The target is an AraC family transcriptional regulator from Clostridium perfringens.

Target sequence: MVREIINYLKENYKEEISIDHICNHVAFSKYYTCRTFKKVTGQTILDYINHIRCINARNLILYNGYTISESAYKSGFNNLSYFSKTYKKYMGLLPSEEKNT

Starting nanobody, numbered sequentially along the chain: QVQLVETGGGLVQAGGSLRLSCAASGNTSNIDAMGWYRQAPGKQRELVAAIFVSGRAFYADSVQGRFTISRDNAKNAVYLQMNSLTPEDTAVYFCNAEADNPRSPGYYDAYWGQGTQVTVSS

Backbone model:
């Protein structure tokens, strides 16, 4: 189950994600799916999505020549204020600080 | 402070076209991206299209190929050309600007217009 959810998220994180759609895909209740995912991974499904989105945004910023705002939108974020805070939460620094090495 | 004023909404028949305009005024020098969002009754506001200072554009999948965003940097204006409209495109359309916050580098301030109604009849 959990590995199926992770594979689904890796394939779909750039799009809007429905928890109900995920639960239907793995054929388990919403409660059991969310609880089991957090127990196994240590993160909520939303936290995992945001982390994947930040990793993709980092690669776009560092290796593909996109601006910070472009990288956020291409990674599935649609609010730049939320992106900057979320990025710092999961990556440990602001997107603007990535090129300070 | 940035003020955004939308124009161009209205009633149109399915298959028709509309062009939305948004003019930005005030302290516009820090604007990094401008775009269009829409909100249908009972739904959350969703991104439609964005245009960046680079001139590159991003489109939601639902409008790709039908809508075109463009920017006039001299006028600090963005435009959304909407073709092949369907009733599912009926919503209030909001102009958005995302500006760098000079007091907190790496953070953004979001600015919104009041919205313009687009209604697509069958």
């Amino acid at each position: 189950m959990v590995r199926e959810i992770i594979n689904y998220l890796k394939e779909n994180y750039k799009e809007e994600i429905s928890i109900d759609h995920i639960c239907n895909h793995v054929a388990f209740s919403k409660y059991y799916t969310c609880r089991t995912f957090k127990k196994v991974t240590g993160q909520t499904i939303l936290d995992y999505i945001n982390h994947i989105r930040c990793i993709n945004a980092r690669n776009l910023i560092l290796y593909n020549g996109y601006t910070i705002s472009e990288s956020a939108y291409k990674s599935g974020f649609n609010n730049l204020s939320y992106f900057s805070k979320t990025y710092k939460k999961y990556m440990g620094l602001l997107p603007s600080e990535e090129k300070n090495t | 402070q940035v003020q955004l004023v939308e124009t161009g909404g209205g009633l149109v028949q399915a298959g028709g076209s509309l062009r939305l305009s948004c003019a930005a005024s005030g302290n516009t020098s820090n604007i990094d991206a401008m775009g269009w969002y829409r909100q249908a009754p009972g739904k959350q506001r969703e991104l439609v299209a964005a245009i960046f200072v680079s001139g590159r554009a991003f489109y939601a999948d639902s409008v790709q190929g039908r809508f075109t965003i463009s920017r006039d940097n001299a006028k600090n204006a963005v435009y959304l050309q909407m073709n092949s409209l369907t009733p599912e495109d009926t919503a209030v359309y909001f102009c958005n600007a995302e500006a760098d916050n000079p007091r907190s580098p790496g953070y953004y301030d979001a600015y919104w217009g009041q919205g313009t109604q687009v209604t697509v009849s069958s």

Every structure and binding outcome described here is a computational prediction, not a measurement.

Trial 1 puts alanine in place of Ser54 in the binder's CDR2 and, in CDR3, leucine in place of Pro105, serine in place of Tyr107 and tryptophan in place of Tyr108. Together they are predicted to weaken binding. Neither design has a reliable placement on the target, so contacts cannot explain the result. The starting nanobody remains the reference, the best design so far.

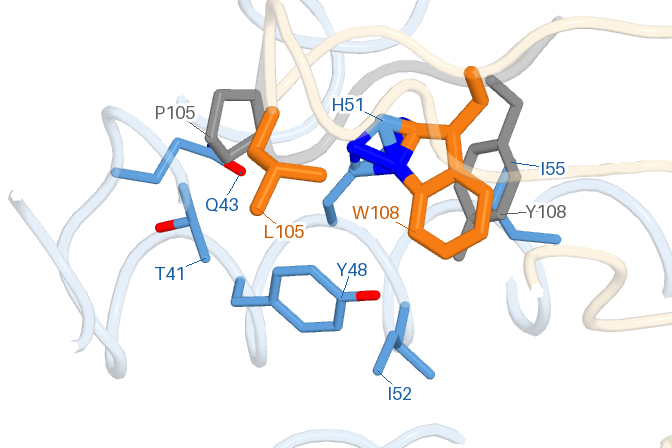
Tryptophan in place of Tyr108 and leucine in place of Pro105 near target Thr41, Gln43, Tyr48, His51, Ile52 and Ile55, with the old binder laid onto the new pose (old side chains gray, new ones orange, target residues blue). Throughout, dashed lines are the polar contacts of just the one model drawn; only those that persist from model to model count as bonds in the text.

Trial 2, valine in place of Ala33 in CDR1, is predicted to strengthen binding greatly. The nanobody now takes up a well-defined position, with Val33 against target Leu80. Valine's branched side chain probably fills hydrophobic space that alanine cannot reach. This design becomes the reference.

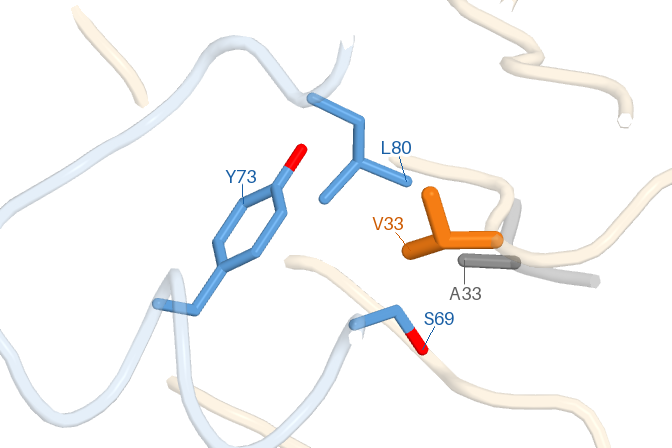
Valine in place of Ala33, with target Ser69, Tyr73 and Leu80.

Trial 3 has glutamine in place of Ala110 in CDR3, and predicted binding hardly moves. Alanine makes no consistent contact, whereas glutamine hydrogen-bonds to target Asn79. The new bond may only replace bonds that both amides would make with water. The reference keeps alanine.

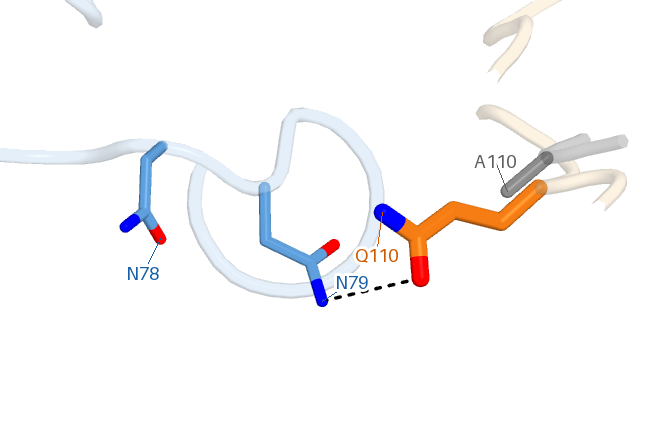
Glutamine in place of Ala110, with target Asn78 and Asn79.

In trial 4, glutamate in place of Asp32 in CDR1 is expected neither to help nor to hurt. Aspartate hydrogen-bonds to target Ser69, while the longer glutamate only grazes Ser69 and Leu80. That bond therefore seems to contribute little. Asp32 stays.

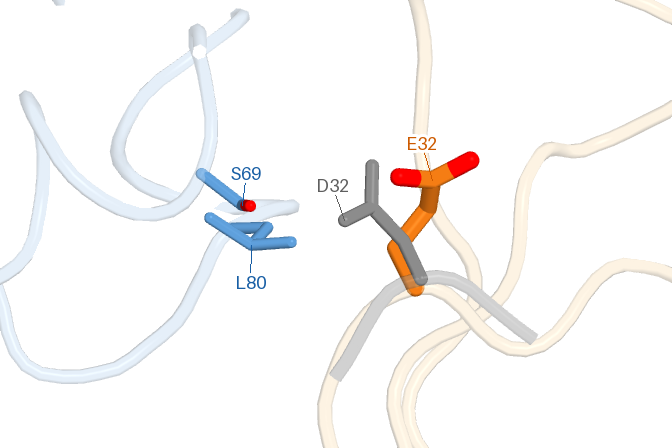
Glutamate in place of Asp32, with target Ser69 and Leu80.

Histidine in place of Glu98 in CDR3, trial 5, leaves predicted binding about level. Both side chains rest against target Asn79 and Leu80 and bond to the Leu80 backbone. Histidine trades a hydrogen bond to target Tyr73 for one to Asn79 and also reaches Ser81. Elsewhere, binder Tyr37 settles against target Asn78, and binder Glu46 approaches the like-charged target Glu16. Gains and losses may cancel, and the reference stands.

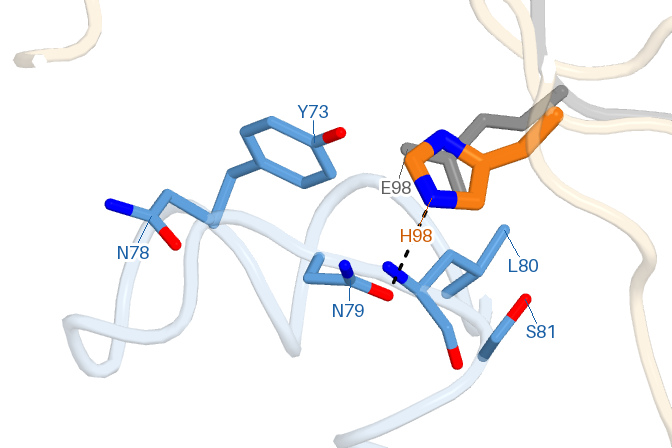
Histidine in place of Glu98, with target Tyr73, Asn78, Asn79, Leu80 and Ser81.

Trial 6 puts isoleucine in place of Phe52 in CDR2 and is expected to hurt. The phenyl ring lies across target Ser69, Glu70 and Tyr73, but isoleucine reaches only Glu70. Binder Tyr37 and Glu98 lose their hydrogen bonds to target Tyr73, and binder Ser54 loses its bond to Glu70. Binder Arg56 gains packing against Glu70, while binder Glu46 nears target Glu16. A broad ring apparently seats this region in a way that a branched aliphatic group cannot. Phe52 is kept.

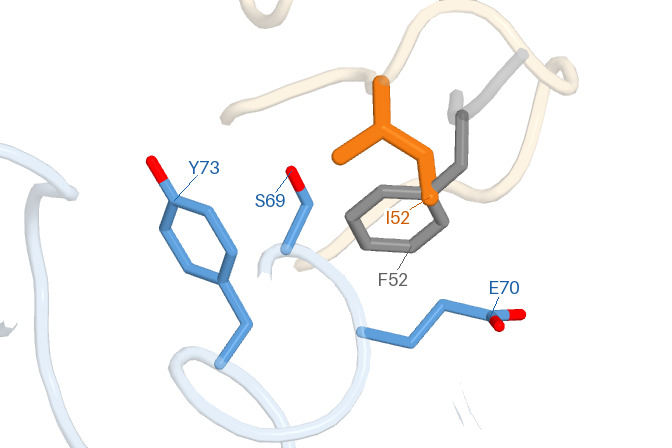
Isoleucine in place of Phe52, with target Ser69, Glu70 and Tyr73.

With serine in place of the binder's Glu98, trial 7 shows no clear change in predicted binding. Serine still touches target Leu80 but gives up the contact with Asn79 and the hydrogen bonds to Tyr73 and the Leu80 backbone. Glutamate's bonds may barely repay the cost of burying its charge, which would make them cheap to lose. The reference is unchanged.

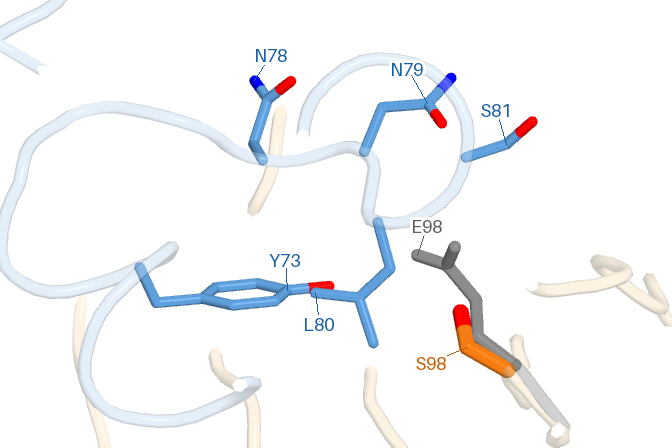
Serine in place of Glu98, with target Tyr73, Asn78, Asn79, Leu80 and Ser81.

Trial 8, glutamine in place of the binder's Glu98, is predicted to boost binding. Glutamine retains the hydrogen bonds to target Tyr73 and the Leu80 backbone, still leans on Leu80, and adds a bond to the Asn78 backbone. Packing against Asn79 goes, as does the bond from binder Tyr37 to target Tyr73. Since histidine and serine bring no gain, removing the charge seems insufficient. The likely advantage is a neutral amide that has glutamate's reach and can both donate and accept hydrogen bonds. Gln98 enters the reference.

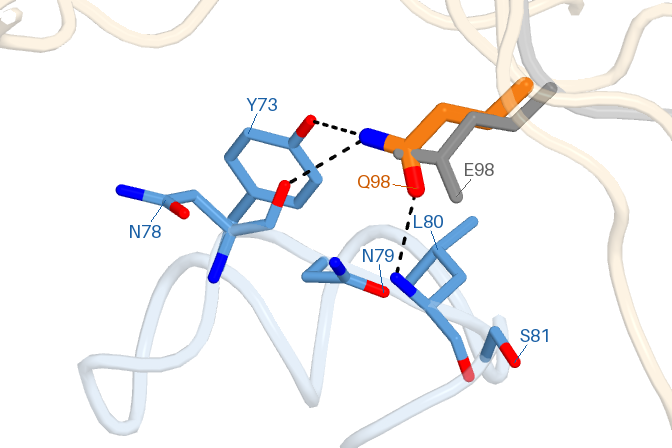
Glutamine in place of Glu98, with target Tyr73, Asn78, Asn79, Leu80 and Ser81.

In trial 9, proline in place of Phe58 in CDR2 is predicted to diminish binding. Phenylalanine presses against target Tyr73, which proline scarcely reaches, and a restored bond from binder Tyr37 to Tyr73 does not compensate. Lost aromatic packing is a plausible cause, although proline may also strain the backbone. Phe58 stays.

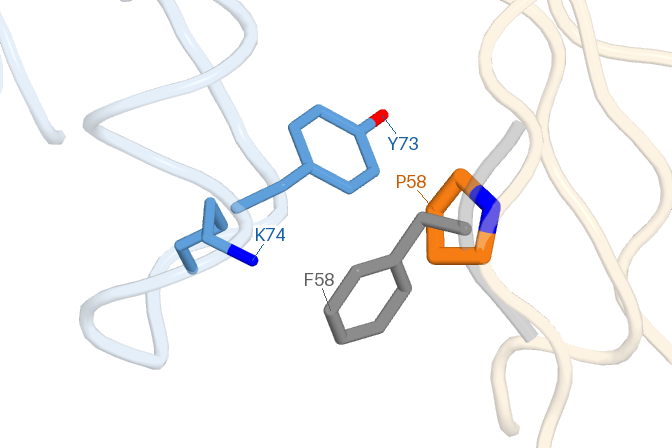
Proline in place of Phe58, with target Tyr73 and Lys74.

Trial 10 repeats glutamine in place of the binder's Ala110, now alongside Gln98, and is expected to make little difference. Where alanine has no lasting contact, glutamine only brushes target Asn78 and Asn79. The substitution is not adopted here.

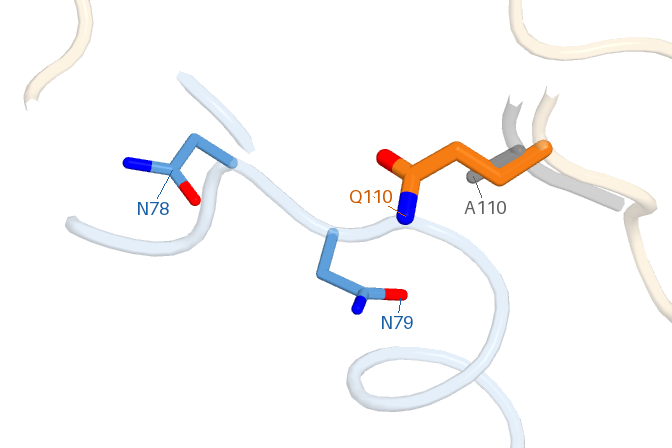
Glutamine in place of Ala110, with target Asn78 and Asn79.

Trial 11 combines aspartate in place of Val33, tyrosine in place of Phe58, asparagine in place of Tyr107 and arginine in place of Tyr108, spanning the binder's three CDRs. The set is predicted to weaken binding severely, and the variant can no longer be placed reliably. In the reference, Val33 and Phe58 both lie against target Tyr73, Tyr107 covers target Ser84, Lys85 and Leu94, and Tyr108 meets target Leu80. Charged or small polar groups probably suit these packing sites poorly, but no single substitution can be blamed. All four are dropped.

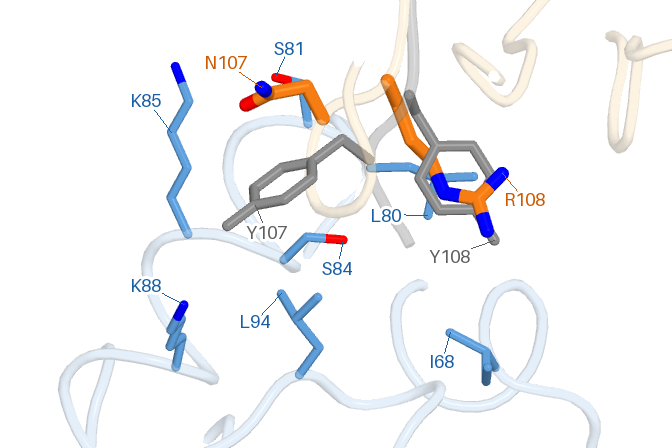
Arginine in place of Tyr108 and asparagine in place of Tyr107, with the variant laid onto the earlier design's pose beside target Ile68, Leu80, Ser81, Ser84, Lys85, Lys88 and Leu94.

Arginine in place of Ser104 in CDR3, trial 12, has essentially no predicted effect. Neither residue holds a contact with the target. The bond from binder Tyr37 to target Tyr73 reappears without evident benefit, and the reference keeps serine.

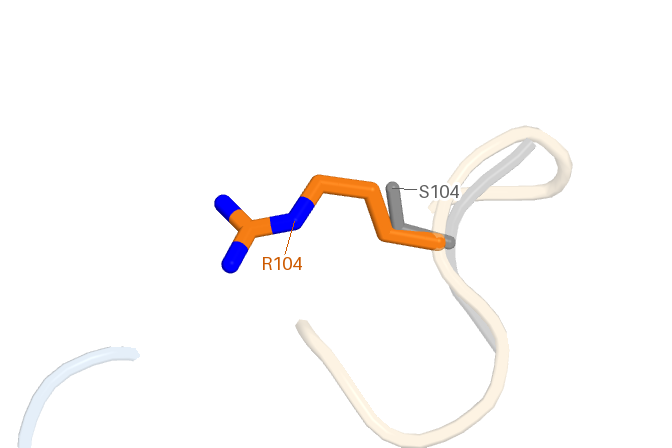
Arginine in place of Ser104, with no target residue close enough to draw.

Trial 13 puts serine in place of the binder's Phe52 and is expected to hurt badly. Serine touches and hydrogen-bonds to target Glu70, but the ring's contacts with Ser69 and Tyr73 vanish. Binder Leu47 now meets target Asn78 and binder Phe58 meets target Glu70 and Lys74, while Gln98 loses its bond to the Asn78 backbone. Taken with the isoleucine result, this suggests that a large, flat surface at position 52 is worth more than an added polar bond. Phe52 remains.

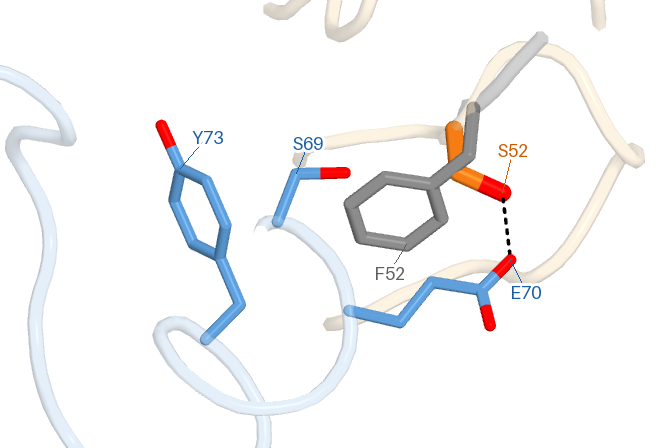
Serine in place of Phe52, with target Ser69, Glu70 and Tyr73.

In trial 14, serine in place of Val53 in CDR2 leaves predicted binding much as it is. Although next to Phe52, neither side chain engages the target. Binder Tyr37 regains its bond to target Tyr73, and binder Arg56 slips off target Tyr66. Val53 is retained.

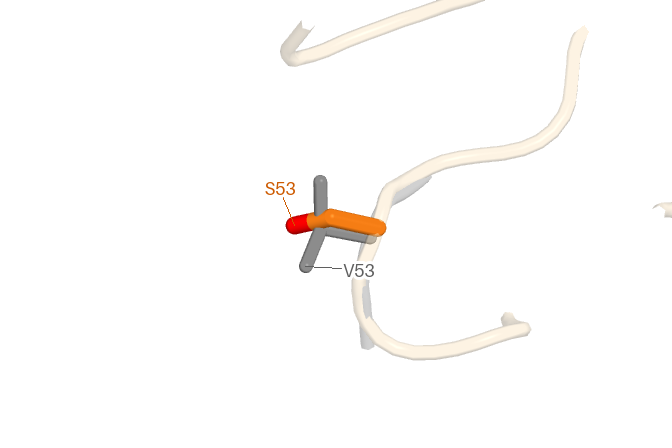
Serine in place of Val53, with no target residue close enough to draw.

Trial 15, asparagine in place of the binder's Asp32, is predicted to be neutral for binding. The amide hydrogen-bonds to target Ser69 just as the carboxylate does, so the negative charge appears dispensable. The reference stands.

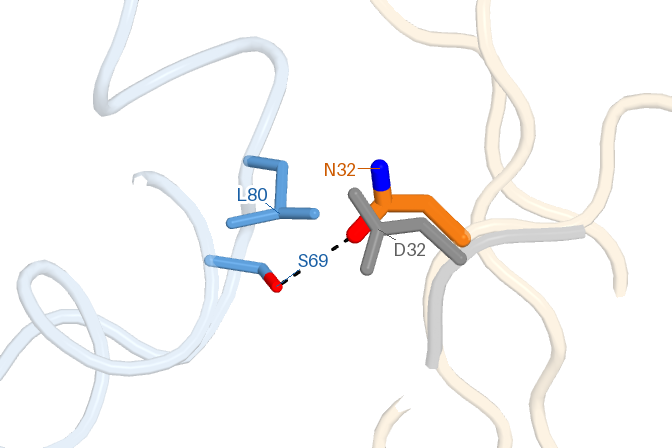
Asparagine in place of Asp32, with target Ser69 and Leu80.

With lysine in place of Arg56 in CDR2, trial 16 is expected to bind about as well as the reference. Lysine preserves the salt bridge to target Glu70 but lacks arginine's packing against Tyr66 and Glu70, which suggests that this packing matters little. Arg56 stays.

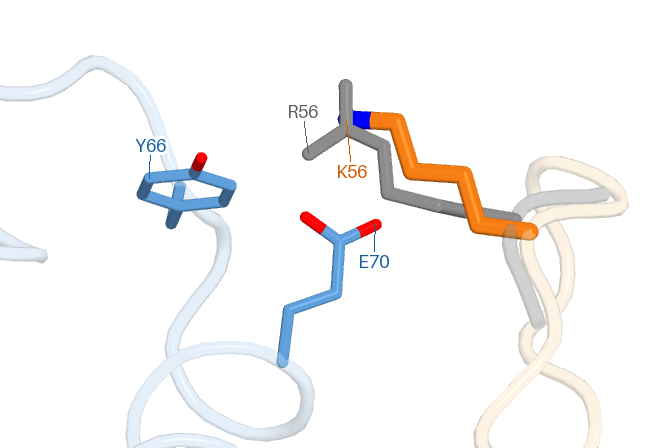
Lysine in place of Arg56, with target Tyr66 and Glu70.

Trial 17 puts asparagine in place of Ser54 and threonine in place of Ala57 in CDR2, with lysine in place of Asp100 and glutamine in place of Ala110 in CDR3. The combination is predicted to strengthen binding. Asn54 hydrogen-bonds to target Glu70 as serine does, positions 57 and 100 have no stable contact before or after, and Gln110 only skims target Asn78 and Asn79. Elsewhere, binder Phe58 gains contact with target Lys74, the backbone of binder Tyr108 bonds to target Ser81, and binder Arg56 leaves target Tyr66. The loops may be seated better, but the contacts offer no clear explanation and no one substitution can be credited. All four pass into the reference.

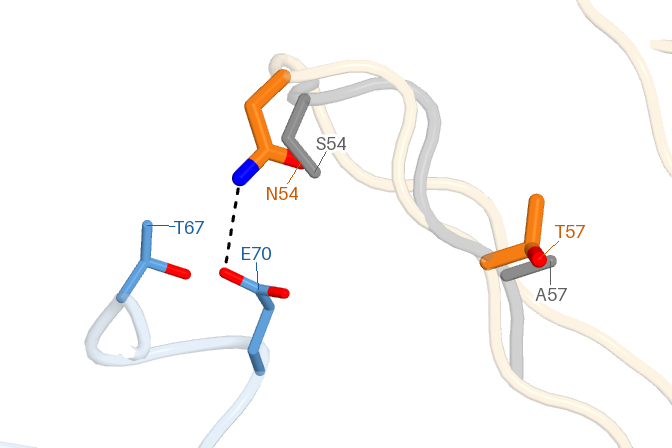
Asparagine in place of Ser54 and threonine in place of Ala57, with target Thr67 and Glu70.

Trial 18 returns to arginine in place of the binder's Ser104, and predicted binding is about the same. The position still has no stable partner on the target. The backbone bond from binder Tyr108 to target Ser81 disappears at no apparent cost, so it is unlikely to explain the previous gain alone. Ser104 is kept.

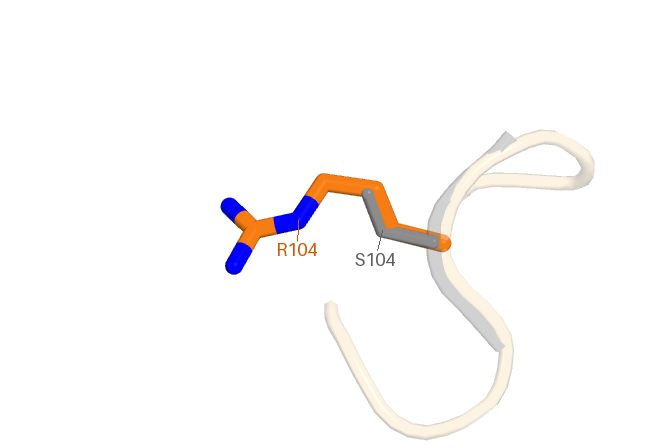
Arginine in place of Ser104, with no target residue close enough to draw.

The best design overall is that of trial 17, which is predicted to bind far more strongly than the starting nanobody and has a confidently modelled interface. It carries Val33, Asn54, Thr57, Gln98, Lys100 and Gln110.

Final sequence: QVQLVETGGGLVQAGGSLRLSCAASGNTSNIDVMGWYRQAPGKQRELVAAIFVNGRTFYADSVQGRFTISRDNAKNAVYLQMNSLTPEDTAVYFCNAQAKNPRSPGYYDQYWGQGTQVTVSS

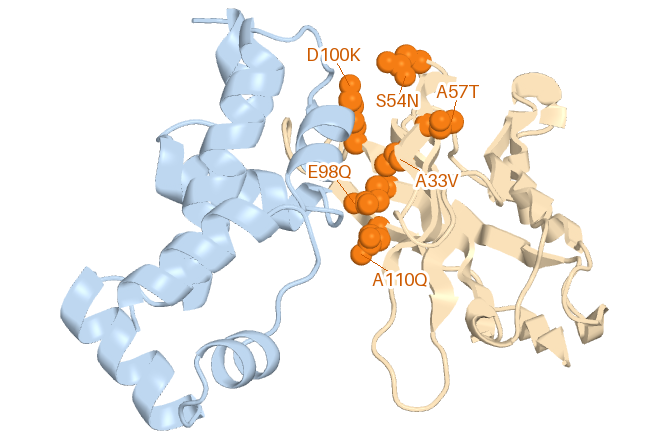
The whole final complex, with the target pale blue, the binder pale orange and the side chains that differ from the start as orange spheres.

The predictions favor a binder that surrounds target Tyr73 with nonpolar side chains: valine at 33 and phenylalanine at 52 and 58, alongside Leu47 and Ala50. At binder position 98 they favor glutamine, whose neutral amide links target Tyr73 to the backbone of Asn78 and Leu80. Target Glu70 is met by a hydrogen-bonding residue at 54 and a positive one at 56, where arginine and lysine serve about equally. Binder Tyr107 and Tyr108 extend the packing across target Leu80, Ser84, Lys85 and Leu94. Both sets of substitutions that replace them fare worse, though neither tyrosine is tested alone. Likewise, Asn54, Thr57, Lys100 and Gln110 are favored only as a group.

The predictions argue against giving up the ring at binder position 52, placing proline at 58 and, less certainly, bringing charge into the packing positions 33 and 108. The single substitutions tried at 32, 53, 104 and 110 change little, and an added hydrogen bond at the edge is not expected to help by itself.